# Editing a minibinder against a GatB/YqeY domain protein

The target is a GatB/YqeY domain-containing protein from Alphaproteobacteria, and the sequence used may be one domain of it. The binding site lies on helices and mixes nonpolar side chains with acidic and basic ones. No experimental data stand behind the structures or outcomes here; both are predictions.

Target sequence: MLRDDINAALKEALKAQDKKRTGTLRLINAALKDRDIEQRGHGKDPLNDDELRALLAKMVKQREESAKIYDEGGRPELAAQEREEITYIQAFLPKQLSEADTRAAIAAVIAEIEAKGIKDMGRTMAVLKERHAGALDFGKASGWVKEALTAA

Starting binder, 66 residues: MSDEERLERLKRVAERLVREYSAEEAGDLFLRELRRERVSLLSPVGKQAYRHLLQTVEEIEEAARQ

Co-folded model of the target and the binder:
């Protein structure tokens, strides 16, 4: 279970005296506990592994947004801190496809289903989601699919 | 209330909880406080406030080792 992996990583970080990693892992555990309490309030079980991955992905996205704001505000040291925390969280997520790999996957799907234009966007996205669930940002991928389907 | 003012108040709450309760109990009570105020732990304010709680625990433990 992913919870056990997170707790094992916390033990390792404590033994290594890795204060930054420990701080991020403790924050992950706090966020997880908060969500478990919320789920119980709605009559639901504690987070399963898929729900926990969704929580971690949200934590990554919020840090990406913060890092961008820090860069734009001339605070690169704070942006670097946010990005370092992202690497600690991403250790528990599936490996994400690079932009290049995502574009290649999009092209492969388009060719396979013989998509011809924007009318095929829904079909293309459905196949892409089936094959690469959890491995890419479908918000960004949707833009790239649209671009590929309308390319001259 | 500004985000800076909210953060400073939450830091004071965190410090009080760490003085009055065990680290684990203070963490749990602080999560309840954040929920009551509708401050997400995932937000910059919530993240910084919780990090301050953890730093306060560390400082108390370091002082105890002297």
């Amino acid at each position: 279970m992913l919870r056990d992996d997170i707790n094992a990583a916390l033990k390792e970080a404590l033994k290594a005296q890795d204060k930054k990693r420990t701080g991020t892992l403790r924050l992950i555990n706090a966020a997880l506990k908060d969500r478990d309490i919320e789920q119980r309030g709605h009559g639901k079980d504690p987070l399963n592994d898929d729900e926990l991955r969704a929580l971690l992905a949200k934590m990554v996205k919020q840090r990406e947004e913060s890092a961008k704001i820090y860069d734009e505000g001339g605070r690169p040291e704070l942006a670097a801190q946010e990005r370092e925390e992202i690497t600690y969280i991403q250790a528990f997520l599936p490996k994400q496809l690079s932009e290049a790999d995502t574009r290649a996957a999009i092209a492969a799907v388009i060719a396979e289903i013989e998509a011809k234009g924007i009318k095929d966007m829904g079909r293309t996205m459905a196949v892409l989601k089936e094959r690469h669930a959890g491995a890419l940002d479908f918000g960004k991928a949707s833009g790239w699919v649209k671009e590929a389907l309308t390319a001259a | 209330m500004s985000d800076e003012e909210r953060l400073e108040r939450l830091k004071r709450v965190a410090e009080r909880l760490v003085r009055e309760y065990s680290a684990e109990e203070a963490g749990d009570l602080f999560l309840r406080e954040l929920r009551r105020e509708r401050v997400s732990l995932l937000s910059p304010v919530g993240k910084q406030a919780y990090r301050h709680l953890l730093q306060t625990v560390e400082e108390i433990e370091e002082a105890a080792r002297q």

The binder meets the site with its second helix, its third helix and the loop between them. Each variant is made from the best design so far and compared with it.

## 1. Asp28Gln + Lys47Ala

Asp28, on the binder's second helix, forms a salt bridge with target Lys33. Lys47, on the third, lies against target Leu27 and pairs with Glu82 and Glu85, close to the like charge of Arg63. Together the edits bring a large predicted loss.

The variant has no reliable placement on the target. Removing salt bridges from both helices at once may be the cause, but the cost cannot be divided between the edits.

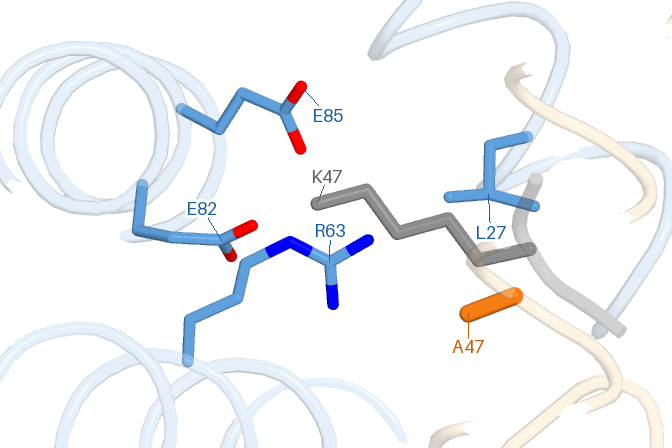
Lys47Ala near target Leu27, Arg63, Glu82 and Glu85, with the old side chain gray, the new one orange and target residues blue. Throughout, dashed lines are the polar contacts of just the one model drawn; the description keeps to bonds found in a majority of the models.

## 2. Leu41Glu + Glu62Lys

Leu41, in the binder's loop, rests on target Leu27, Ala30 and Ala31, while Glu62 on the third helix makes no lasting contact. This pair is predicted to be very harmful.

No dependable complex emerges. Leu41Glu is the likelier cause, since a carboxylate pressed against nonpolar side chains gives up water without gaining a partner, although the charge reversal at position 62 may contribute.

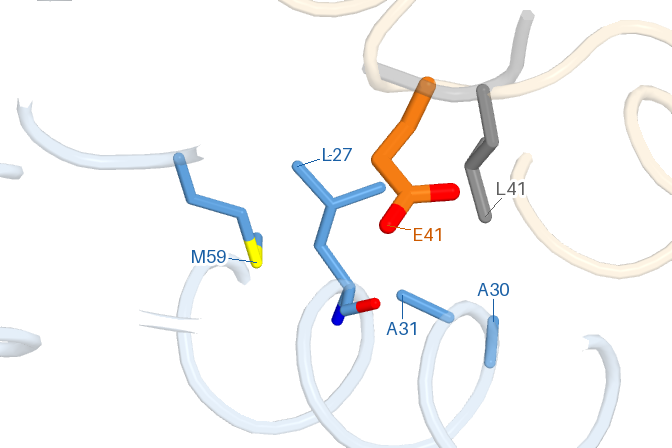
Leu41Glu beside target Leu27, Ala30, Ala31 and Met59.

## 3. Glu62Gln

The binder's Glu62, which has no stable partner on the target, loses its charge but keeps its size. The edit is predicted to be harmless, with no clear gain, so the starting design stays.

The glutamine only grazes target Lys19. The position appears to lie at the margin of the interface, where a negative charge matters little in this design.

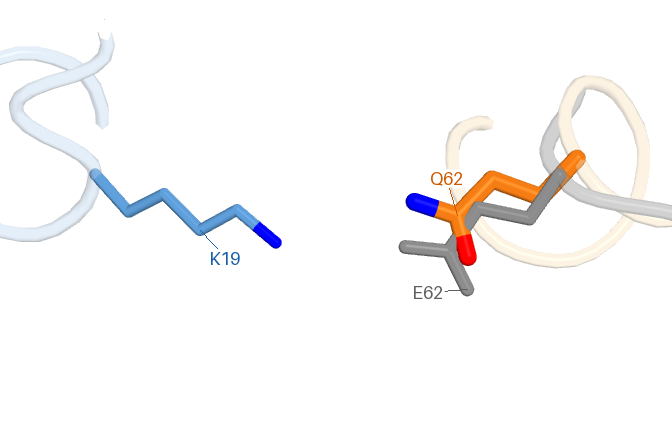
Glu62Gln near target Lys19.

## 4. Arg35Leu

Arg35, on the binder's second helix, holds target Asp34 through both a salt bridge and a hydrogen bond to its backbone. Leucine here produces a large predicted loss.

The binder no longer docks convincingly. Leucine's side chain can supply neither interaction, and because the edit stands alone, it points to the arginine as an important polar anchor.

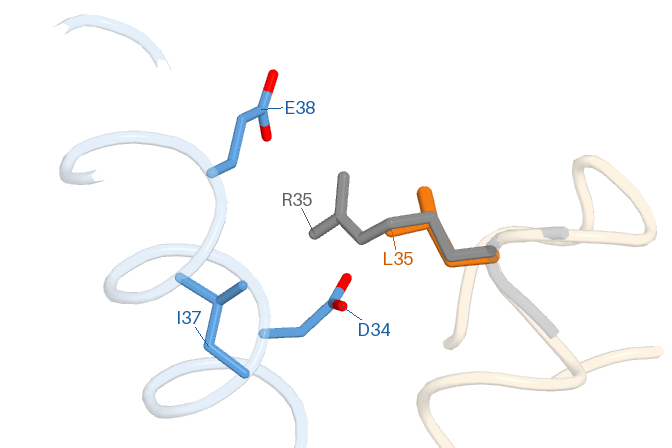
Arg35Leu overlaid on the earlier design's pose, with target Asp34, Ile37 and Glu38.

## 5. Leu31Arg + Arg35His

Binder Leu31 only brushes target Ala30, and Arg35, one helical turn along, grips Asp34. The variant is predicted to be harmful.

Arg31 lies against target Ala30 and Lys33 and takes over the salt bridge to Asp34, while His35 makes no persistent contact. Binder Glu58 also settles against target Lys19. The relocated arginine seems an incomplete substitute, perhaps because the backbone hydrogen bond is gone and its charge now sits near that of Lys33.

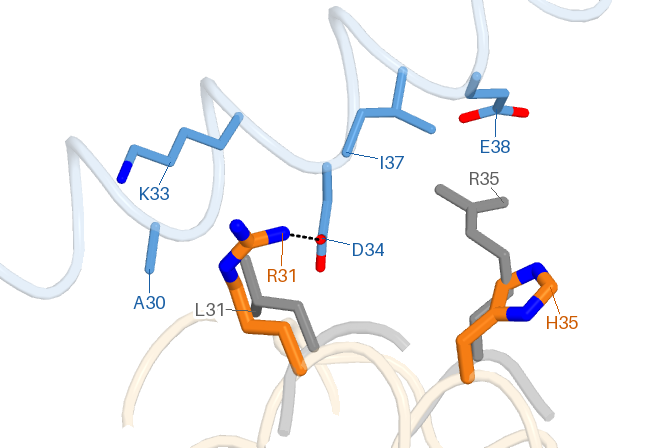
Leu31Arg + Arg35His with target Ala30, Lys33, Asp34, Ile37 and Glu38.

## 6. Leu41Met + Gln48Glu

The loop's Leu41 covers target Leu27, Ala30 and Ala31, and Gln48 on the third helix makes only glancing contact with target Tyr70. The result is a predicted gain, and both edits are carried forward.

Met41 keeps the two alanines and reaches target Asp34, while binder Leu54 picks up Leu27. Glu48 sits near the like charge of target Glu82, and binder Lys47 loses its contacts with Leu27 and Glu85. Flexible, nonpolar methionine may fit the shallow alanine surface better, but neither edit is tested alone, so the credit stays with the pair.

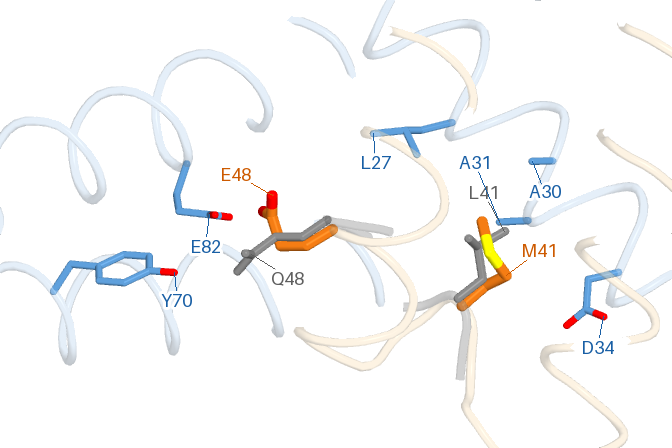
Leu41Met + Gln48Glu with target Leu27, Ala30, Ala31, Asp34, Tyr70 and Glu82.

## 7. Arg51Gln + Leu54Tyr

Both positions are on the binder's third helix. Arg51 pairs with target Glu85 near the like charge of Arg63, and Leu54 sits against Arg26 and Leu27. Changing the two is predicted to be harmful.

Gln51 keeps a hydrogen bond to Glu85, and Tyr54 touches Arg26 but not Leu27. The salt bridge from binder Glu58 to target Lys19 disappears. On the second helix, Glu24 gains a bridge to target Lys33, and Leu31 meets Asp34 and Ile37. These additions apparently fail to offset the third helix's losses, for which either edit could be responsible.

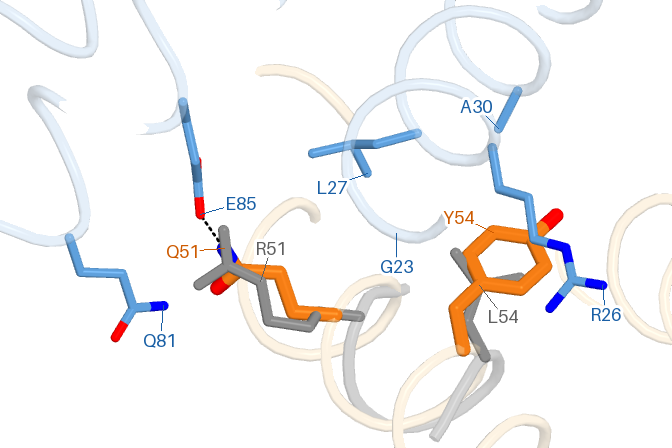
Arg51Gln + Leu54Tyr with target Gly23, Arg26, Leu27, Ala30, Gln81 and Glu85.

## 8. Lys47Glu + Arg51Gln

Binder Lys47 now lies against target Arg63 and pairs with Glu82, while Arg51 pairs with Glu85. A large predicted loss follows from replacing both.

The variant finds no well-defined position on the target. It removes both positive charges facing the two glutamates and adds a negative one, so repulsion is a plausible explanation despite the nearby Arg63.

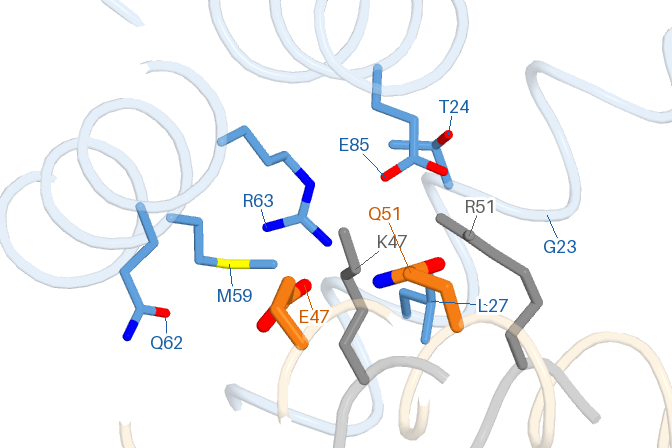
Lys47Glu + Arg51Gln overlaid on the earlier design's pose, with target Gly23, Thr24, Leu27, Met59, Gln62, Arg63 and Glu85.

## 9. Leu54Gln

Binder Leu54, which rests on target Arg26 and Leu27, becomes a polar residue of similar size. This single edit is predicted to be very harmful.

Gln54 only skims target Gly23, Arg26 and Leu27. Binder Lys47 regains its contacts with Leu27 and Glu85, without rescuing the variant. The spot probably needs a snug nonpolar side chain, which would also fit tyrosine's loss of Leu27 in variant 7.

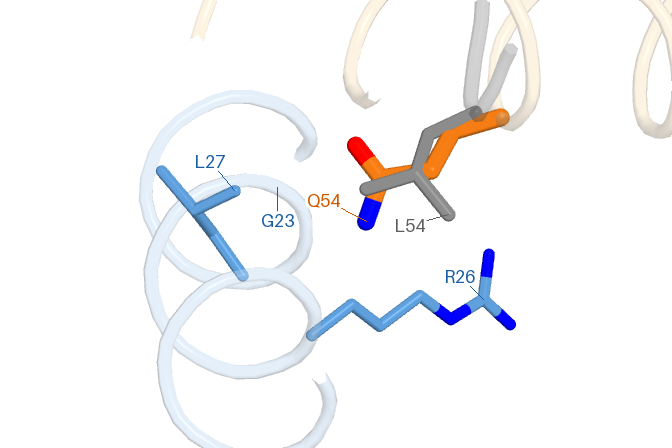
Leu54Gln facing target Gly23, Arg26 and Leu27.

## 10. Leu42Ala + Arg51Ile

Leu42, in the binder's loop, nestles against target Leu55, Lys58 and Met59, and its backbone hydrogen-bonds to Gln62. Arg51 supplies the salt bridge to target Glu85. The combination gives a large predicted loss.

The modelled complex becomes unreliable. Alanine is probably too short to fill the leucine's place, and isoleucine cannot pair with a glutamate. Either change might be enough.

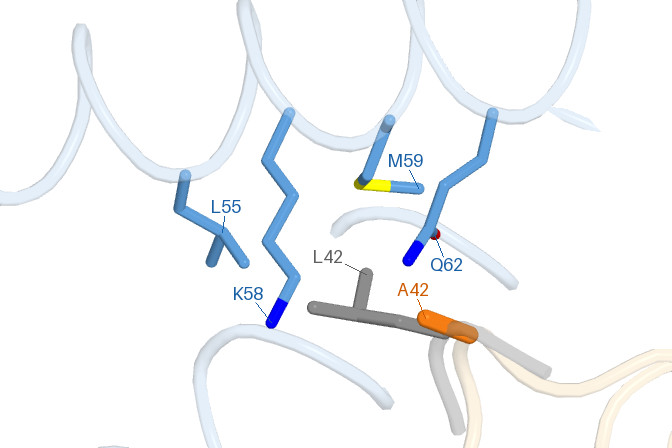
Leu42Ala beside target Leu55, Lys58, Met59 and Gln62.

## 11. Met41Arg + Lys47Glu

Binder Met41 covers target Ala30, Ala31 and Asp34, and Lys47 pairs with Glu82 alongside Arg63. These edits are predicted to be strongly harmful.

No trustworthy binding arrangement is found. Both charged replacements at position 41 now coincide with large losses, consistent with a need for nonpolar contact. However, neither stands alone, and Lys47Glu also appears in variant 8, so it could explain this result itself.

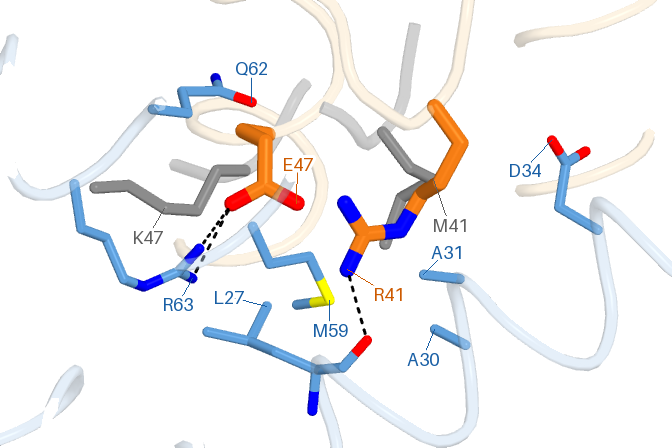
Met41Arg + Lys47Glu with target Leu27, Ala30, Ala31, Asp34, Met59, Gln62 and Arg63.

## 12. Lys47Thr

Binder Lys47 has a mixed environment, attracted to target Glu82 but pressed against the positive Arg63. Threonine in its place is predicted to be helpful, and the variant becomes the best design so far.

Thr47 hydrogen-bonds to target Gln62, and binder Glu48 is no longer close to Glu82. Farther along the helix, Glu58 lies against target Lys19 and Glu62 forms a salt bridge with it. A short, neutral hydroxyl side chain probably relieves the repulsion from Arg63 while adding a bond that alanine could not make. The lysine's salt bridge is thus dispensable here, which cautions against blaming its removal alone for earlier losses.

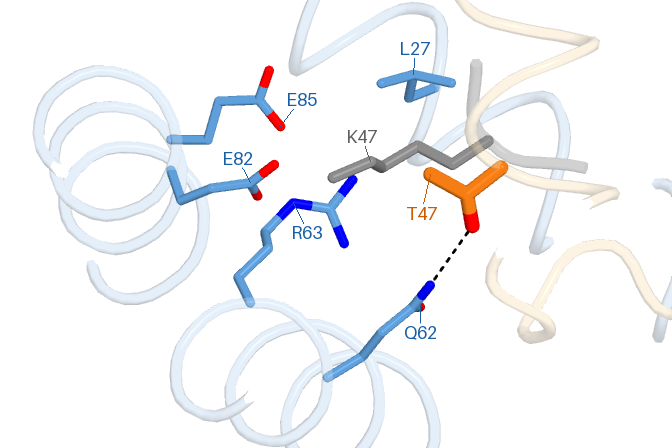
Lys47Thr with target Leu27, Gln62, Arg63, Glu82 and Glu85.

## 13. Leu31Ile

Leu31, on the binder's second helix, now leans on target Lys33. Exchanging it for its isomer yields a predicted gain, and the edit is kept.

Ile31 contacts target Ala30, Lys33 and Asp34, although the bridge from binder Glu62 to target Lys19 lapses. Branching nearer the backbone seems to spread the side chain more fully over the target helix, without the extra charge that arginine brought.

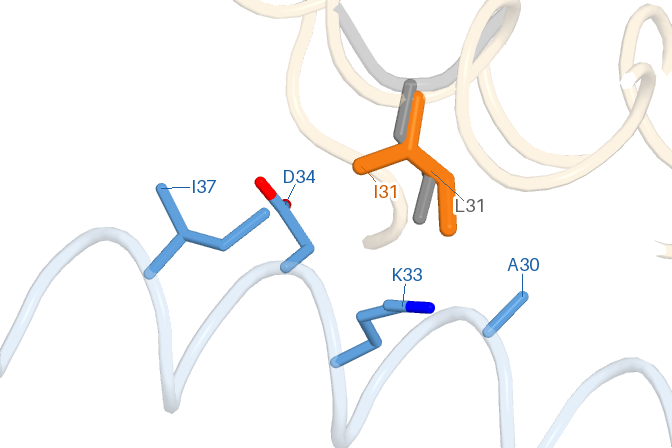
Leu31Ile against target Ala30, Lys33, Asp34 and Ile37.

## 14. Pro44Arg

Pro44, at the start of the binder's third helix, has only slight contact with target Gln62. Arginine here is predicted to be very harmful.

The binder's placement becomes uncertain, which so small a lost contact does not explain. Proline may help set the shape of the adjoining loop, or arginine may be too bulky for the space.

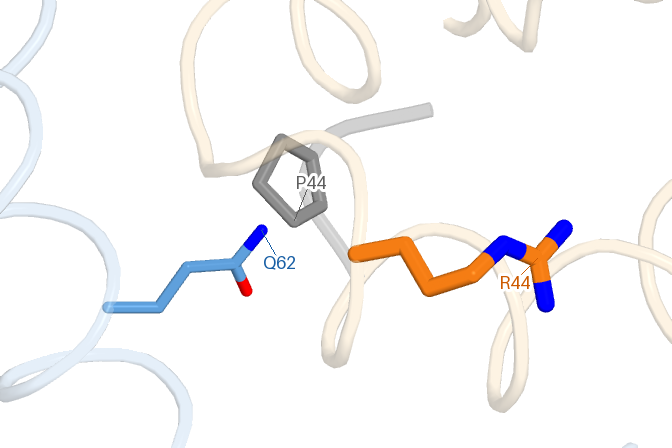
Pro44Arg overlaid on the earlier design's pose, near target Gln62.

## 15. Tyr50Leu

Tyr50, on the binder's third helix, spans target Leu27 and Ala30. Substituting leucine leads to a large predicted loss.

Leu50 retains Leu27 but not Ala30, and the backbone hydrogen bond from binder Leu42 to target Gln62 is lost. Nonpolar character alone appears insufficient: the broad ring may both cover the patch and help seat the loop.

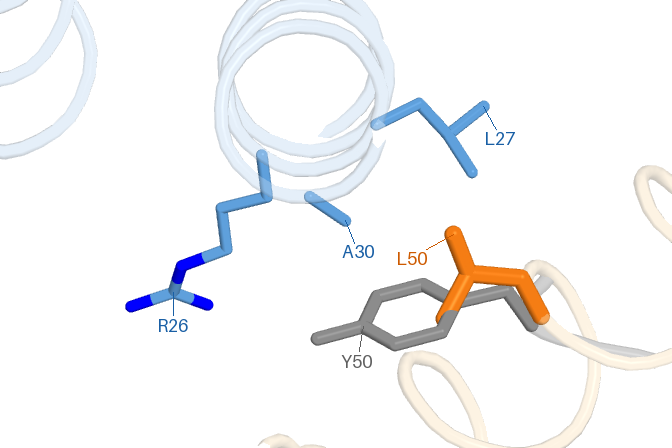
Tyr50Leu with target Arg26, Leu27 and Ala30.

## 16. Ser40Arg

Ser40, in the binder's loop, lightly touches target Asp34. The change to arginine is predicted to be strongly harmful.

Arg40 forms salt bridges with target Asp34 and Glu38, but the binder shifts on the target. Accommodating the long side chain may disturb the wider fit or compete with binder Arg35 for Asp34, costing more than the new bridges return.

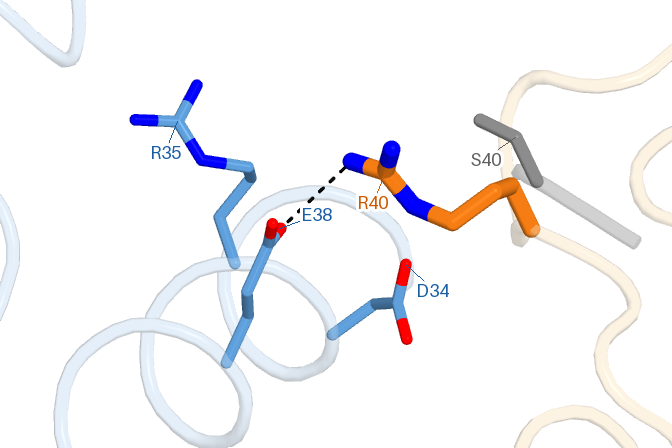
Ser40Arg with target Asp34, Arg35 and Glu38.

## The best design overall

Variant 13 is the best design, carrying Leu31Ile + Leu41Met + Lys47Thr + Gln48Glu. It represents a large predicted gain over the start, and its interface is modelled with confidence.

Final sequence: MSDEERLERLKRVAERLVREYSAEEAGDLFIRELRRERVSMLSPVGTEAYRHLLQTVEEIEEAARQ

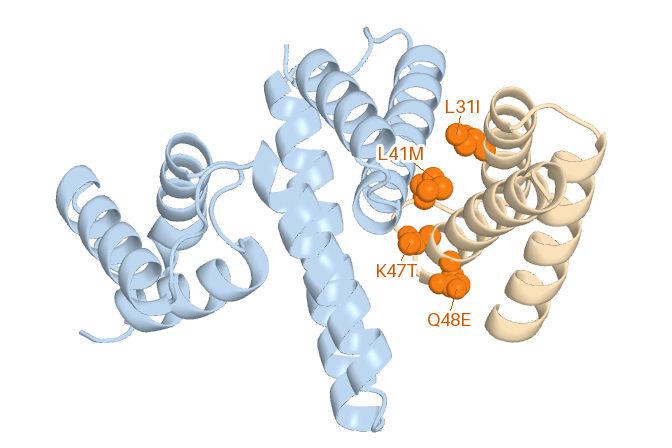
The final complex, with the target pale blue, the binder pale orange and side chains that differ from the start shown as orange spheres.

## What this target wants from a binder

The predictions favor close nonpolar cover of the target helix running from Arg26 to Asp34. On the binder, that means isoleucine at 31, the aromatic ring of Tyr50 and leucine at 54, each supported by a single edit. In the loop, Met41 covers the target's two alanines, and Leu42 rests on target Leu55 and Lys58, though these positions are tested only in pairs.

Around this core, the favored design matches the target's charges. Binder Arg35 has the clearest support, bonding to Asp34 and lying against Ile37 and Glu38. Binder Asp28 pairs with target Lys33, Arg51 with Glu82 and Glu85, and Glu58 with Lys19. Position 47 favors small, neutral threonine, which joins the backbones of binder Leu42 and Ser43 in hydrogen-bonding to target Gln62.

The predictions argue against replacing Arg35, shrinking Tyr50, making position 54 polar or putting arginine at 40 or 44. Less certainly, they disfavor a charge at 41 and glutamate at 47. New salt bridges appear to be a poor trade when they disturb the fit of the rest of the interface.